# Reshaping a minibinder for tRNA-specific adenosine deaminase

An arginine projects from a helix of bacterial tRNA-specific adenosine deaminase, offering a positive charge, hydrogen bonds and a long stem to lean against. It was part of the site covered by a 77-residue helical minibinder. The structures and outcomes described here are computed predictions, plausible but untested by experiment.

Target: MISANQQRIDAGYMAQALELAKRAGESDEVPVGALVVLSGQVLGVGYNRCIIDHDPCGHAEVLALQAAAKKLQSSRLDGATLYVTLEPCLMCCGALLQARVARLVFGAREPRTGGVVSIHEALRLHGVDHHIAVTEGVAADEAALMMQLFFQRRR

Starting binder: QKVEEYWKRLNEVMQKIYEVIEDDDEDNSEEYEEALEELEELLEEIENDGGEDEEAYDIATLVRGAFRYVAYLLRNR

Predicted structure:
């Protein structure tokens, strides 16, 4: 259980991630936003860009991790927290493990593709040699509504 | 250069706010109000640059989220 102070800090970063998600939605991308924080500093941001960049891996999480890694000039993000508005899929769980992030905070569950708690427990698979602490549900209602409205507009 | 200054200003404002949260001081309205003013000034400066810099635009996006959150803290303390 995380402290009340940490809950408020997480909400602050998630509010920033939600604005990134909104920006993705305005560009006709699935509205997912992410950012990487280390030692109180935002080191990288991402929002979904699969369509714009013609990149099947262009998820918010992957892009945020790449940006943070470039800023640190390191393929490892030891101690970092990734904030993302939607539950990471299987691919992004692998990216989180590869980047060695310490903590994942996510908003809404994704029942169709969510790799953390919904259709997989990918961060806890046998043989995984790195532990990522998980906090879910931060600003979940707002994140879920944003997803629902996005898909309603597209039938 | 400008982008690095924008990151620094955003990170410093938010670090101050998170320190205020951790101190759990009930008389914190001045700190939140100062942060809102700084965030608004930063946003205006980024937007007035008219920049085509995608990273500056990313920072402006975060500033909008930060502003909304700090305004929420001020209203709900």
């Amino acid at each position: 259980m995380i402290s009340a102070n940490q809950q408020r800090i997480d909400a602050g970063y998630m509010a920033q991630a939600l604005e990134l998600a909104k920006r993705a939605g305005e560009s006709d991308e699935v509205p997912v936003g992410a950012l990487v924080v280390l030692s109180g500093q935002v080191l990288g941001v991402g929002y979904n860009r699969c369509i714009i960049d013609h990149d099947p891996c262009g998820h918010a999480e992957v892009l945020a991790l790449q940006a943070a890694a470039k800023k640190l000039q390191s393929s490892r993000l030891d101690g970092a927290t990734l904030y993302v508005t939607l539950e990471p899929c299987l691919m992004c769980c692998g990216a989180l493990l590869q980047a060695r992030v310490a903590r994942l905070v996510f908003g809404a569950r994704e029942p169709r593709t969510g790799g953390v708690v919904s259709i997989h427990e990918a961060l806890r698979l046998h043989g995984v040699d790195h532990h990522i602490a998980v906090t879910e549900g931060v600003a979940a209602d707002e994140a879920a509504l944003m997803m629902q409205l996005f898909f309603q507009r597209r039938r | 250069q400008k982008v690095e200054e924008y990151w620094k200003r955003l990170n410093e404002v938010m670090q101050k706010i998170y320190e205020v949260i951790e101190d759990d001081d009930e008389d914190n309205s001045e700190e939140y109000e100062e942060a809102l003013e700084e965030l608004e000034e930063l946003l205006e400066e980024i937007e007035n640059d008219g920049g085509e810099d995608e990273e500056a635009y990313d920072i402006a996006t975060l500033v909008r989220g930060a502003f909304r959150y700090v305004a929420y803290l001020l209203r709900n303390r």

The starting binder was the first running best. Residues belong to the binder unless marked as the target's.

## D58K and L62I

Asp58 formed a salt bridge with that arginine, target Arg23, while Leu62 rested on target Gln16, Leu20 and Val45. Once both changes were made, the predicted interaction was undermined. Ile62 kept those neighbours, but the bridge and Thr61's hydrogen bond to target Arg23 vanished, making charge reversal the likelier cause.

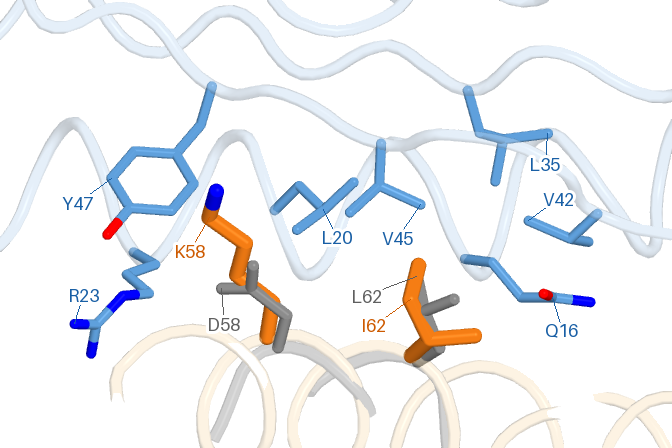
L62I and D58K (old side chains gray, new orange) near target Leu20, Arg23 and Val45 (blue). Throughout, dashed lines are the polar contacts of just the one model drawn; the text goes by what most predictions agree on, which may be fewer bonds.

## G65K and R68K

Gly65 grazed target Ala15, Gln16 and Glu19, and Arg68 paired with target Glu142. In this variant, modelled recognition was far poorer. No reliable binding arrangement emerged, perhaps because Lys65 lacked room.

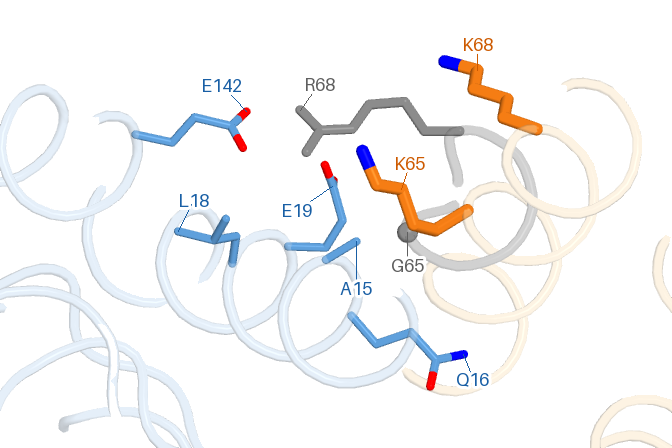
G65K and R68K near target Ala15, Glu19 and Glu142.

## I21E and Y69Q

Ile21 touched target Asn5 and Arg8, while Tyr69 covered target Ala11, Gly12 and Ala15. The model expected binding to fall sharply. Glu21 gained a salt bridge to target Arg8, but Gln69 lost tyrosine's hydrogen bond to that residue's backbone and covered less surface. The bridge apparently could not compensate.

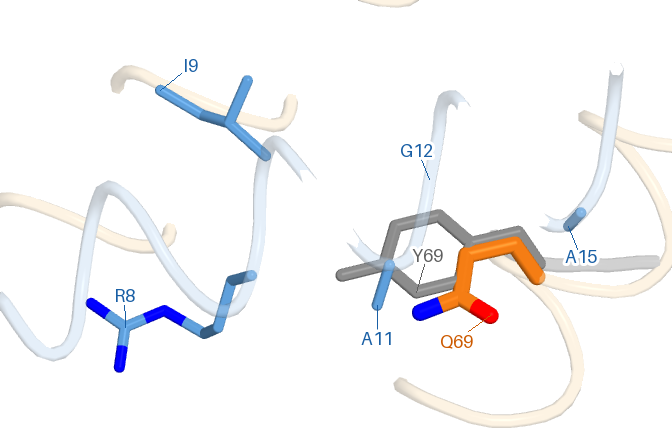
Y69Q beside target Arg8, Ala11, Gly12 and Ala15.

## Y18F and E54T

Tyr18 hydrogen-bonded to target Tyr13's backbone, and Glu54 engaged target Tyr47 and Arg49. The predicted outcome was a large loss of binding. Both changes removed polar groups, but the complex was too uncertain to reveal a cause.

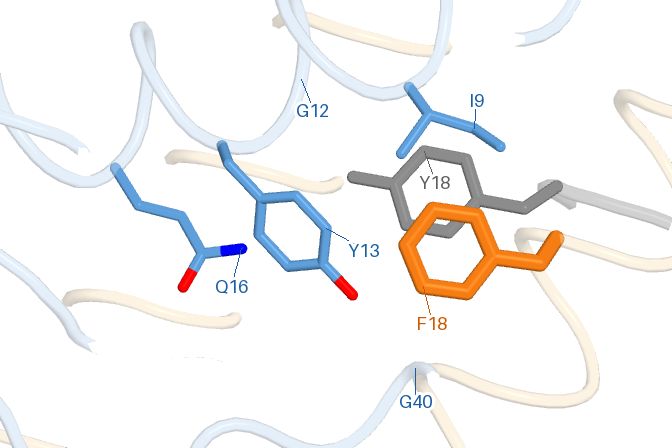
Y18F beside target Ile9 and Tyr13.

## Y57L and R68F

Tyr57 leaned on target Arg23, and Arg68 bridged to target Glu142. These changes left predicted affinity about as it was and were not kept. Leu57 made a backbone hydrogen bond to target Arg23 and Phe68 lay against target Glu19, possibly offsetting the lost bridge.

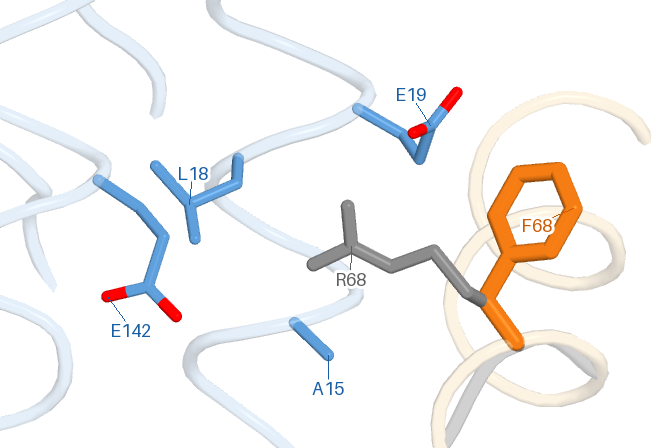
R68F near target Glu19 and Glu142.

## I21V and L62F

Ile21 met target Asn5 and Arg8, and Leu62 nestled among target Gln16, Leu20 and Val45. With both replaced, the modelled interaction was severely undermined. The binder could not be placed confidently, and phenylalanine may have been too bulky.

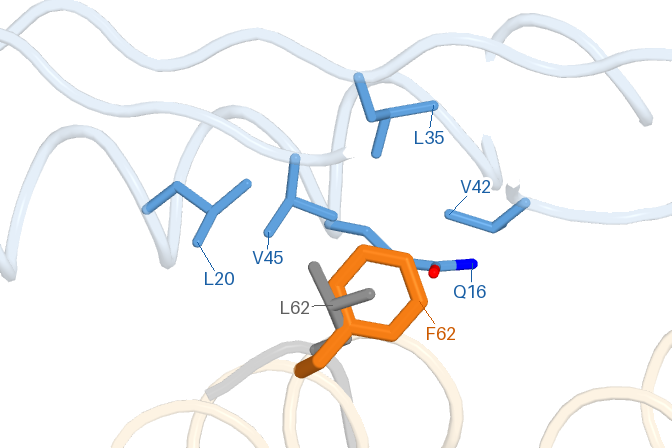
L62F among target Gln16, Leu20 and Val45.

## D58E and G65S

Asp58 paired with target Arg23, and Gly65 skimmed the target helix. Predicted recognition was far poorer than in the running best. Ser65 hydrogen-bonded to the backbone of target Ala15 and Gln16, but positions 58 and 61 lost their bonds to target Arg23. Either larger side chain might have disturbed the fit.

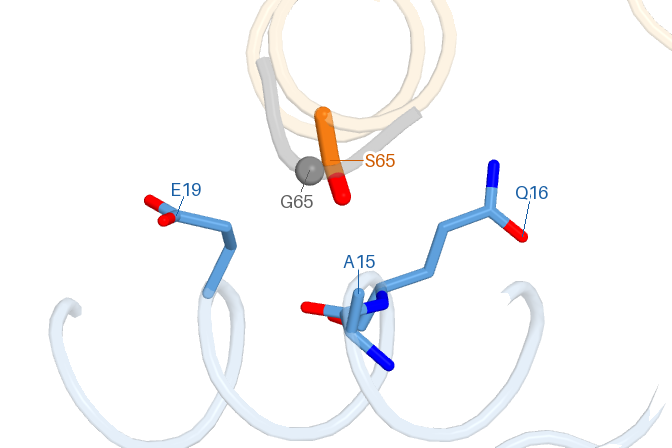
G65S facing target Ala15, Gln16 and Glu19.

## Y18I and I21V

Tyr18 contacted target Ile9 and Tyr13, and Ile21 target Asn5 and Arg8. The model expected binding to hold, and the running best stayed. Both smaller residues retained those partners, suggesting that Tyr18's hydrogen bond was dispensable and that Phe62 explained the earlier loss with I21V.

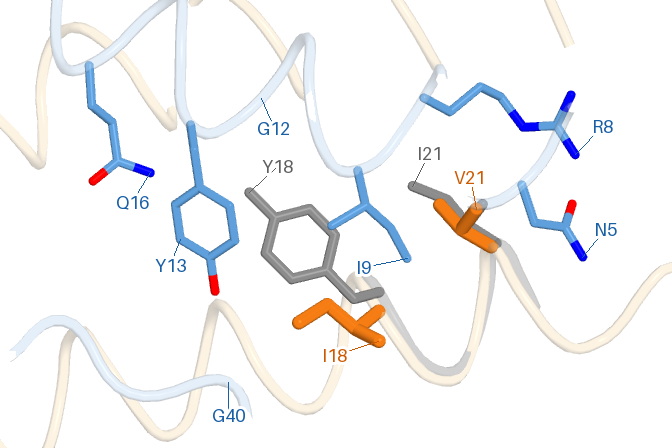
Y18I and I21V near target Asn5, Arg8, Ile9 and Tyr13.

## L62S and G65Y

Leu62 sat against target Leu20 and Val45, with Gly65 close to target Ala15. The computed outcome was a steep loss of binding. No dependable complex formed, plausibly because serine removed hydrophobic contact while tyrosine crowded the target helix.

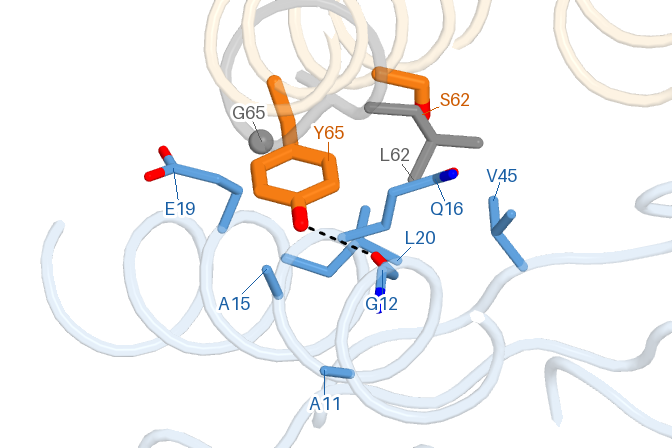
G65Y and L62S near target Ala15, Gln16, Leu20 and Val45.

## M14N and Y69W

Met14 only brushed target Gln16, while Tyr69 lay over target Ala11, Gly12 and Ala15. This pair improved predicted affinity and gave a new running best. Asn14 hydrogen-bonded to target Gln16. Trp69 covered target Gly12 and preserved the bond to target Arg8's backbone, and Leu73 now touched that arginine. Glycine leaves a flat patch that may suit a broad ring, though either change could explain the gain.

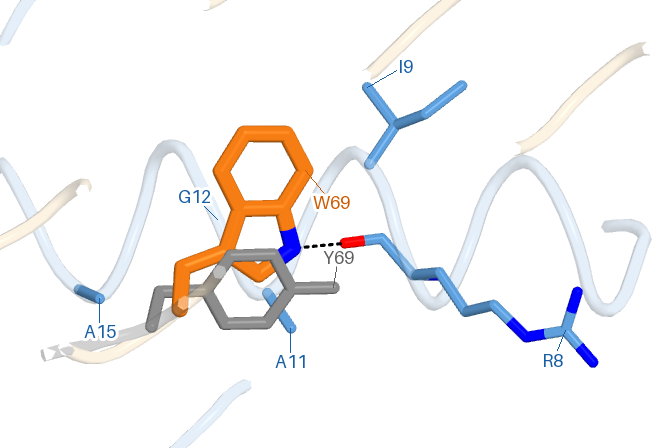
Y69W beside target Arg8 and Gly12.

## N11P and L73D

Asn11 hydrogen-bonded to target Gln41 and the backbone of target Val42, and Leu73 touched target Arg8. Once they were changed, the predicted interaction was badly weakened. Pro11 merely grazed target Gly40, and Asp73 found no lasting partner. Proline cannot reproduce asparagine's bonds and may also have bent the helix.

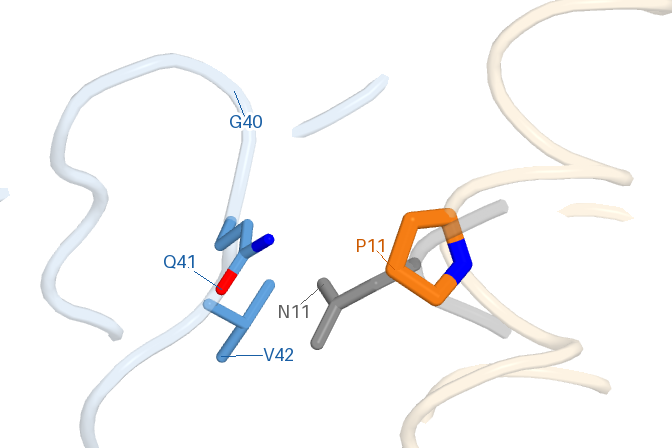
N11P near target Gly40, Gln41 and Val42.

## R68K and Y72W

Arg68 by now bridged target Glu19 and Glu142, while Tyr72 had no stable target contact. Modelled recognition improved, and both changes joined the running best. Lys68 kept only the bridge to target Glu19 and sat near the like-charged target Lys22, while Trp72 stayed unengaged. These contacts do not explain the gain.

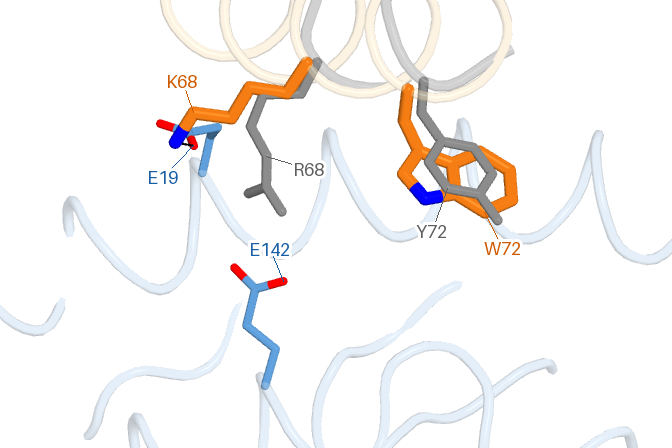
R68K and Y72W with target Glu19 and Glu142.

## E54R and G65R

Glu54 bonded to target Tyr47 and Arg49, and Gly65 lay close to target Glu19. The model expected binding to drop steeply. Arg65 bridged to that glutamate, but Asn11 and Asn14 lost their bonds to target glutamines, and Arg54 faced target Arg49. Crowding and repulsion may both have contributed.

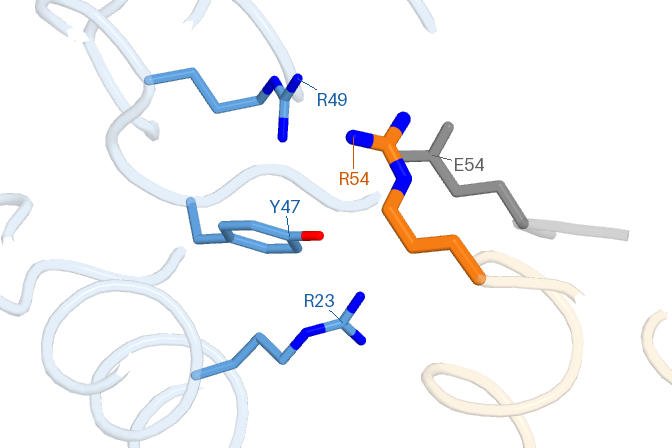
E54R near target Tyr47 and Arg49.

## E37R and Y57L

Glu37, on the second helix, had no regular target partner, while Tyr57 rested on target Arg23. The predicted outcome was no real change in binding, so neither was kept. Arg37 remained uninvolved, and Leu57's backbone hydrogen bond to target Arg23 suggested the ring was optional.

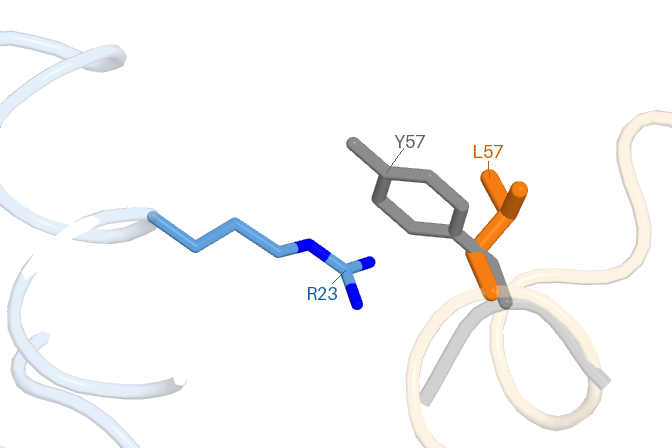
Y57L beside target Arg23.

## G65L and L73W

Gly65 skimmed the target helix, and Leu73 leaned on target Arg8. These changes greatly weakened predicted affinity. The binder's placement became uncertain, consistent with crowding at position 65, although Trp73 may have contributed.

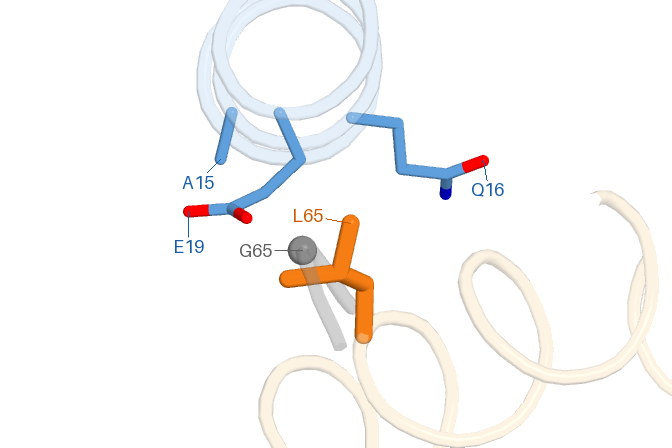
G65L facing target Ala15, Gln16 and Glu19.

## E54V and Y57L

Glu54 engaged target Tyr47 and Arg49, and Tyr57 target Arg23. With both changed, the modelled interaction was roughly preserved, and the running best stayed. Leu57 repeated its backbone bond, while Val54 only brushed target Arg23. Glu54's bonds thus seemed expendable, leaving the loss with Y18F and E54T unexplained.

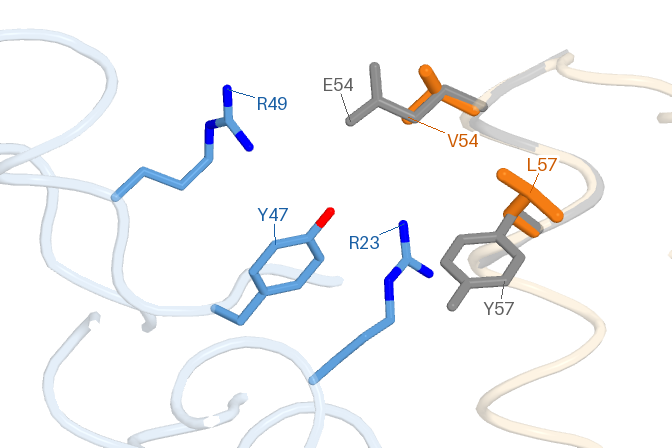
E54V and Y57L near target Arg23, Tyr47 and Arg49.

## N14M and G65H

Asn14 hydrogen-bonded to target Gln16, which Gly65 lightly touched. In this variant, predicted recognition was far poorer, with no trustworthy placement. The starting binder had accommodated Met14, so histidine's bulk was the stronger suspect.

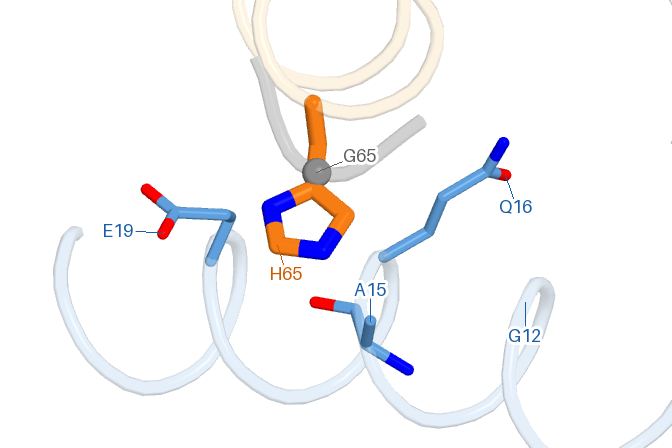
G65H near target Gly12, Ala15, Gln16 and Glu19.

## G65A and L73V

Gly65 grazed target Gln16 and Glu19, and Leu73 met target Arg8. The model expected binding to fall a long way. Ala65 pressed on target Gln16 and Glu19, Val73 lost steady contact, and Asn11 and Asn14 released their target glutamines. Even a methyl group may have shifted the binder.

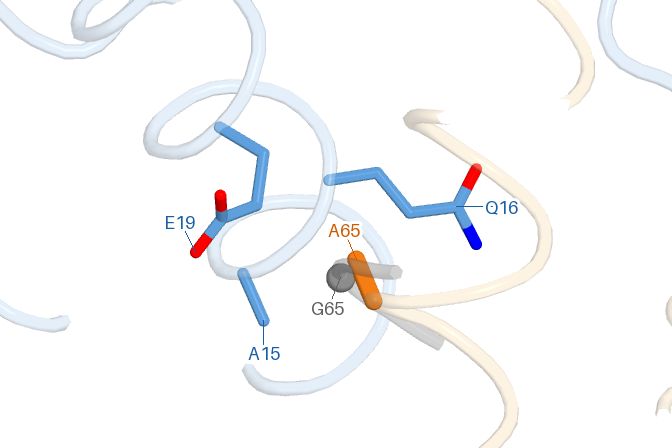
G65A facing target Ala15, Gln16 and Glu19.

## N11T and A66H

Asn11 bonded to target Gln41 and Val42, and Ala66 touched target Gln16. The computed outcome was a large loss of binding. His66 hydrogen-bonded to target Gln16 as Asn14 let go, and Thr11 scarcely reached target Gln41. Losing Asn11's bonds probably mattered, as with proline.

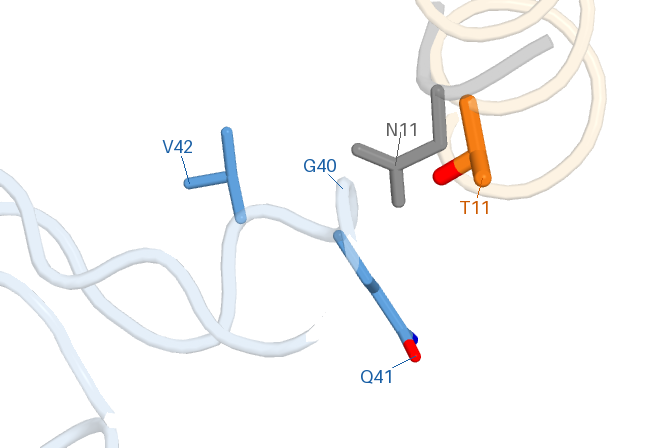
N11T near target Gly40, Gln41 and Val42.

## What this target wants

The best design carried M14N, R68K, Y69W and Y72W. It was predicted to bind better than the start, with a confidently modelled interface.

Final binder: QKVEEYWKRLNEVNQKIYEVIEDDDEDNSEEYEEALEELEELLEEIENDGGEDEEAYDIATLVRGAFKWVAWLLRNR

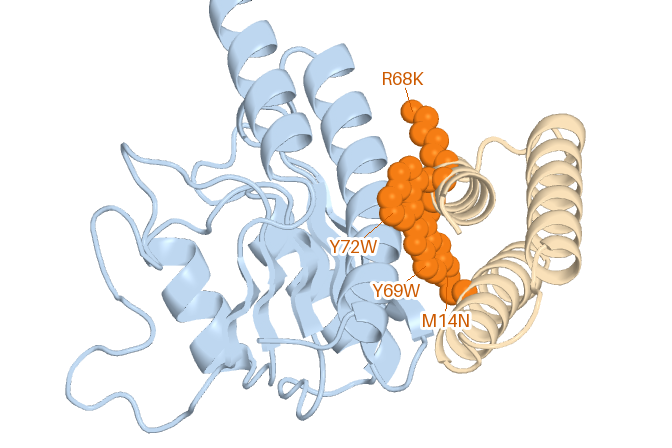
The final complex, with the target pale blue, the binder pale orange and changed side chains as orange spheres.

The predictions favor a close fit along the binder's third helix: Asp58 and Thr61 holding target Arg23, a medium-sized hydrophobic residue like Leu62 against target Leu20 and Val45, and glycine at 65. Every design replacing that glycine fared far worse, though each also carried another change. An aromatic ring at 69 suits target Gly12, and tryptophan there did best, paired with Asn14.

On the first helix, they favor asparagines at 11 and 14 for hydrogen bonds to target Gln41 and Gln16, with hydrophobic side chains at 18 and 21. Positions 54, 57 and 68 appear more forgiving. The predictions argue against positive charge facing target Arg23 or Arg49, a bulky or small polar residue at 62, giving up Asn11's bonds, and above all any side chain at 65.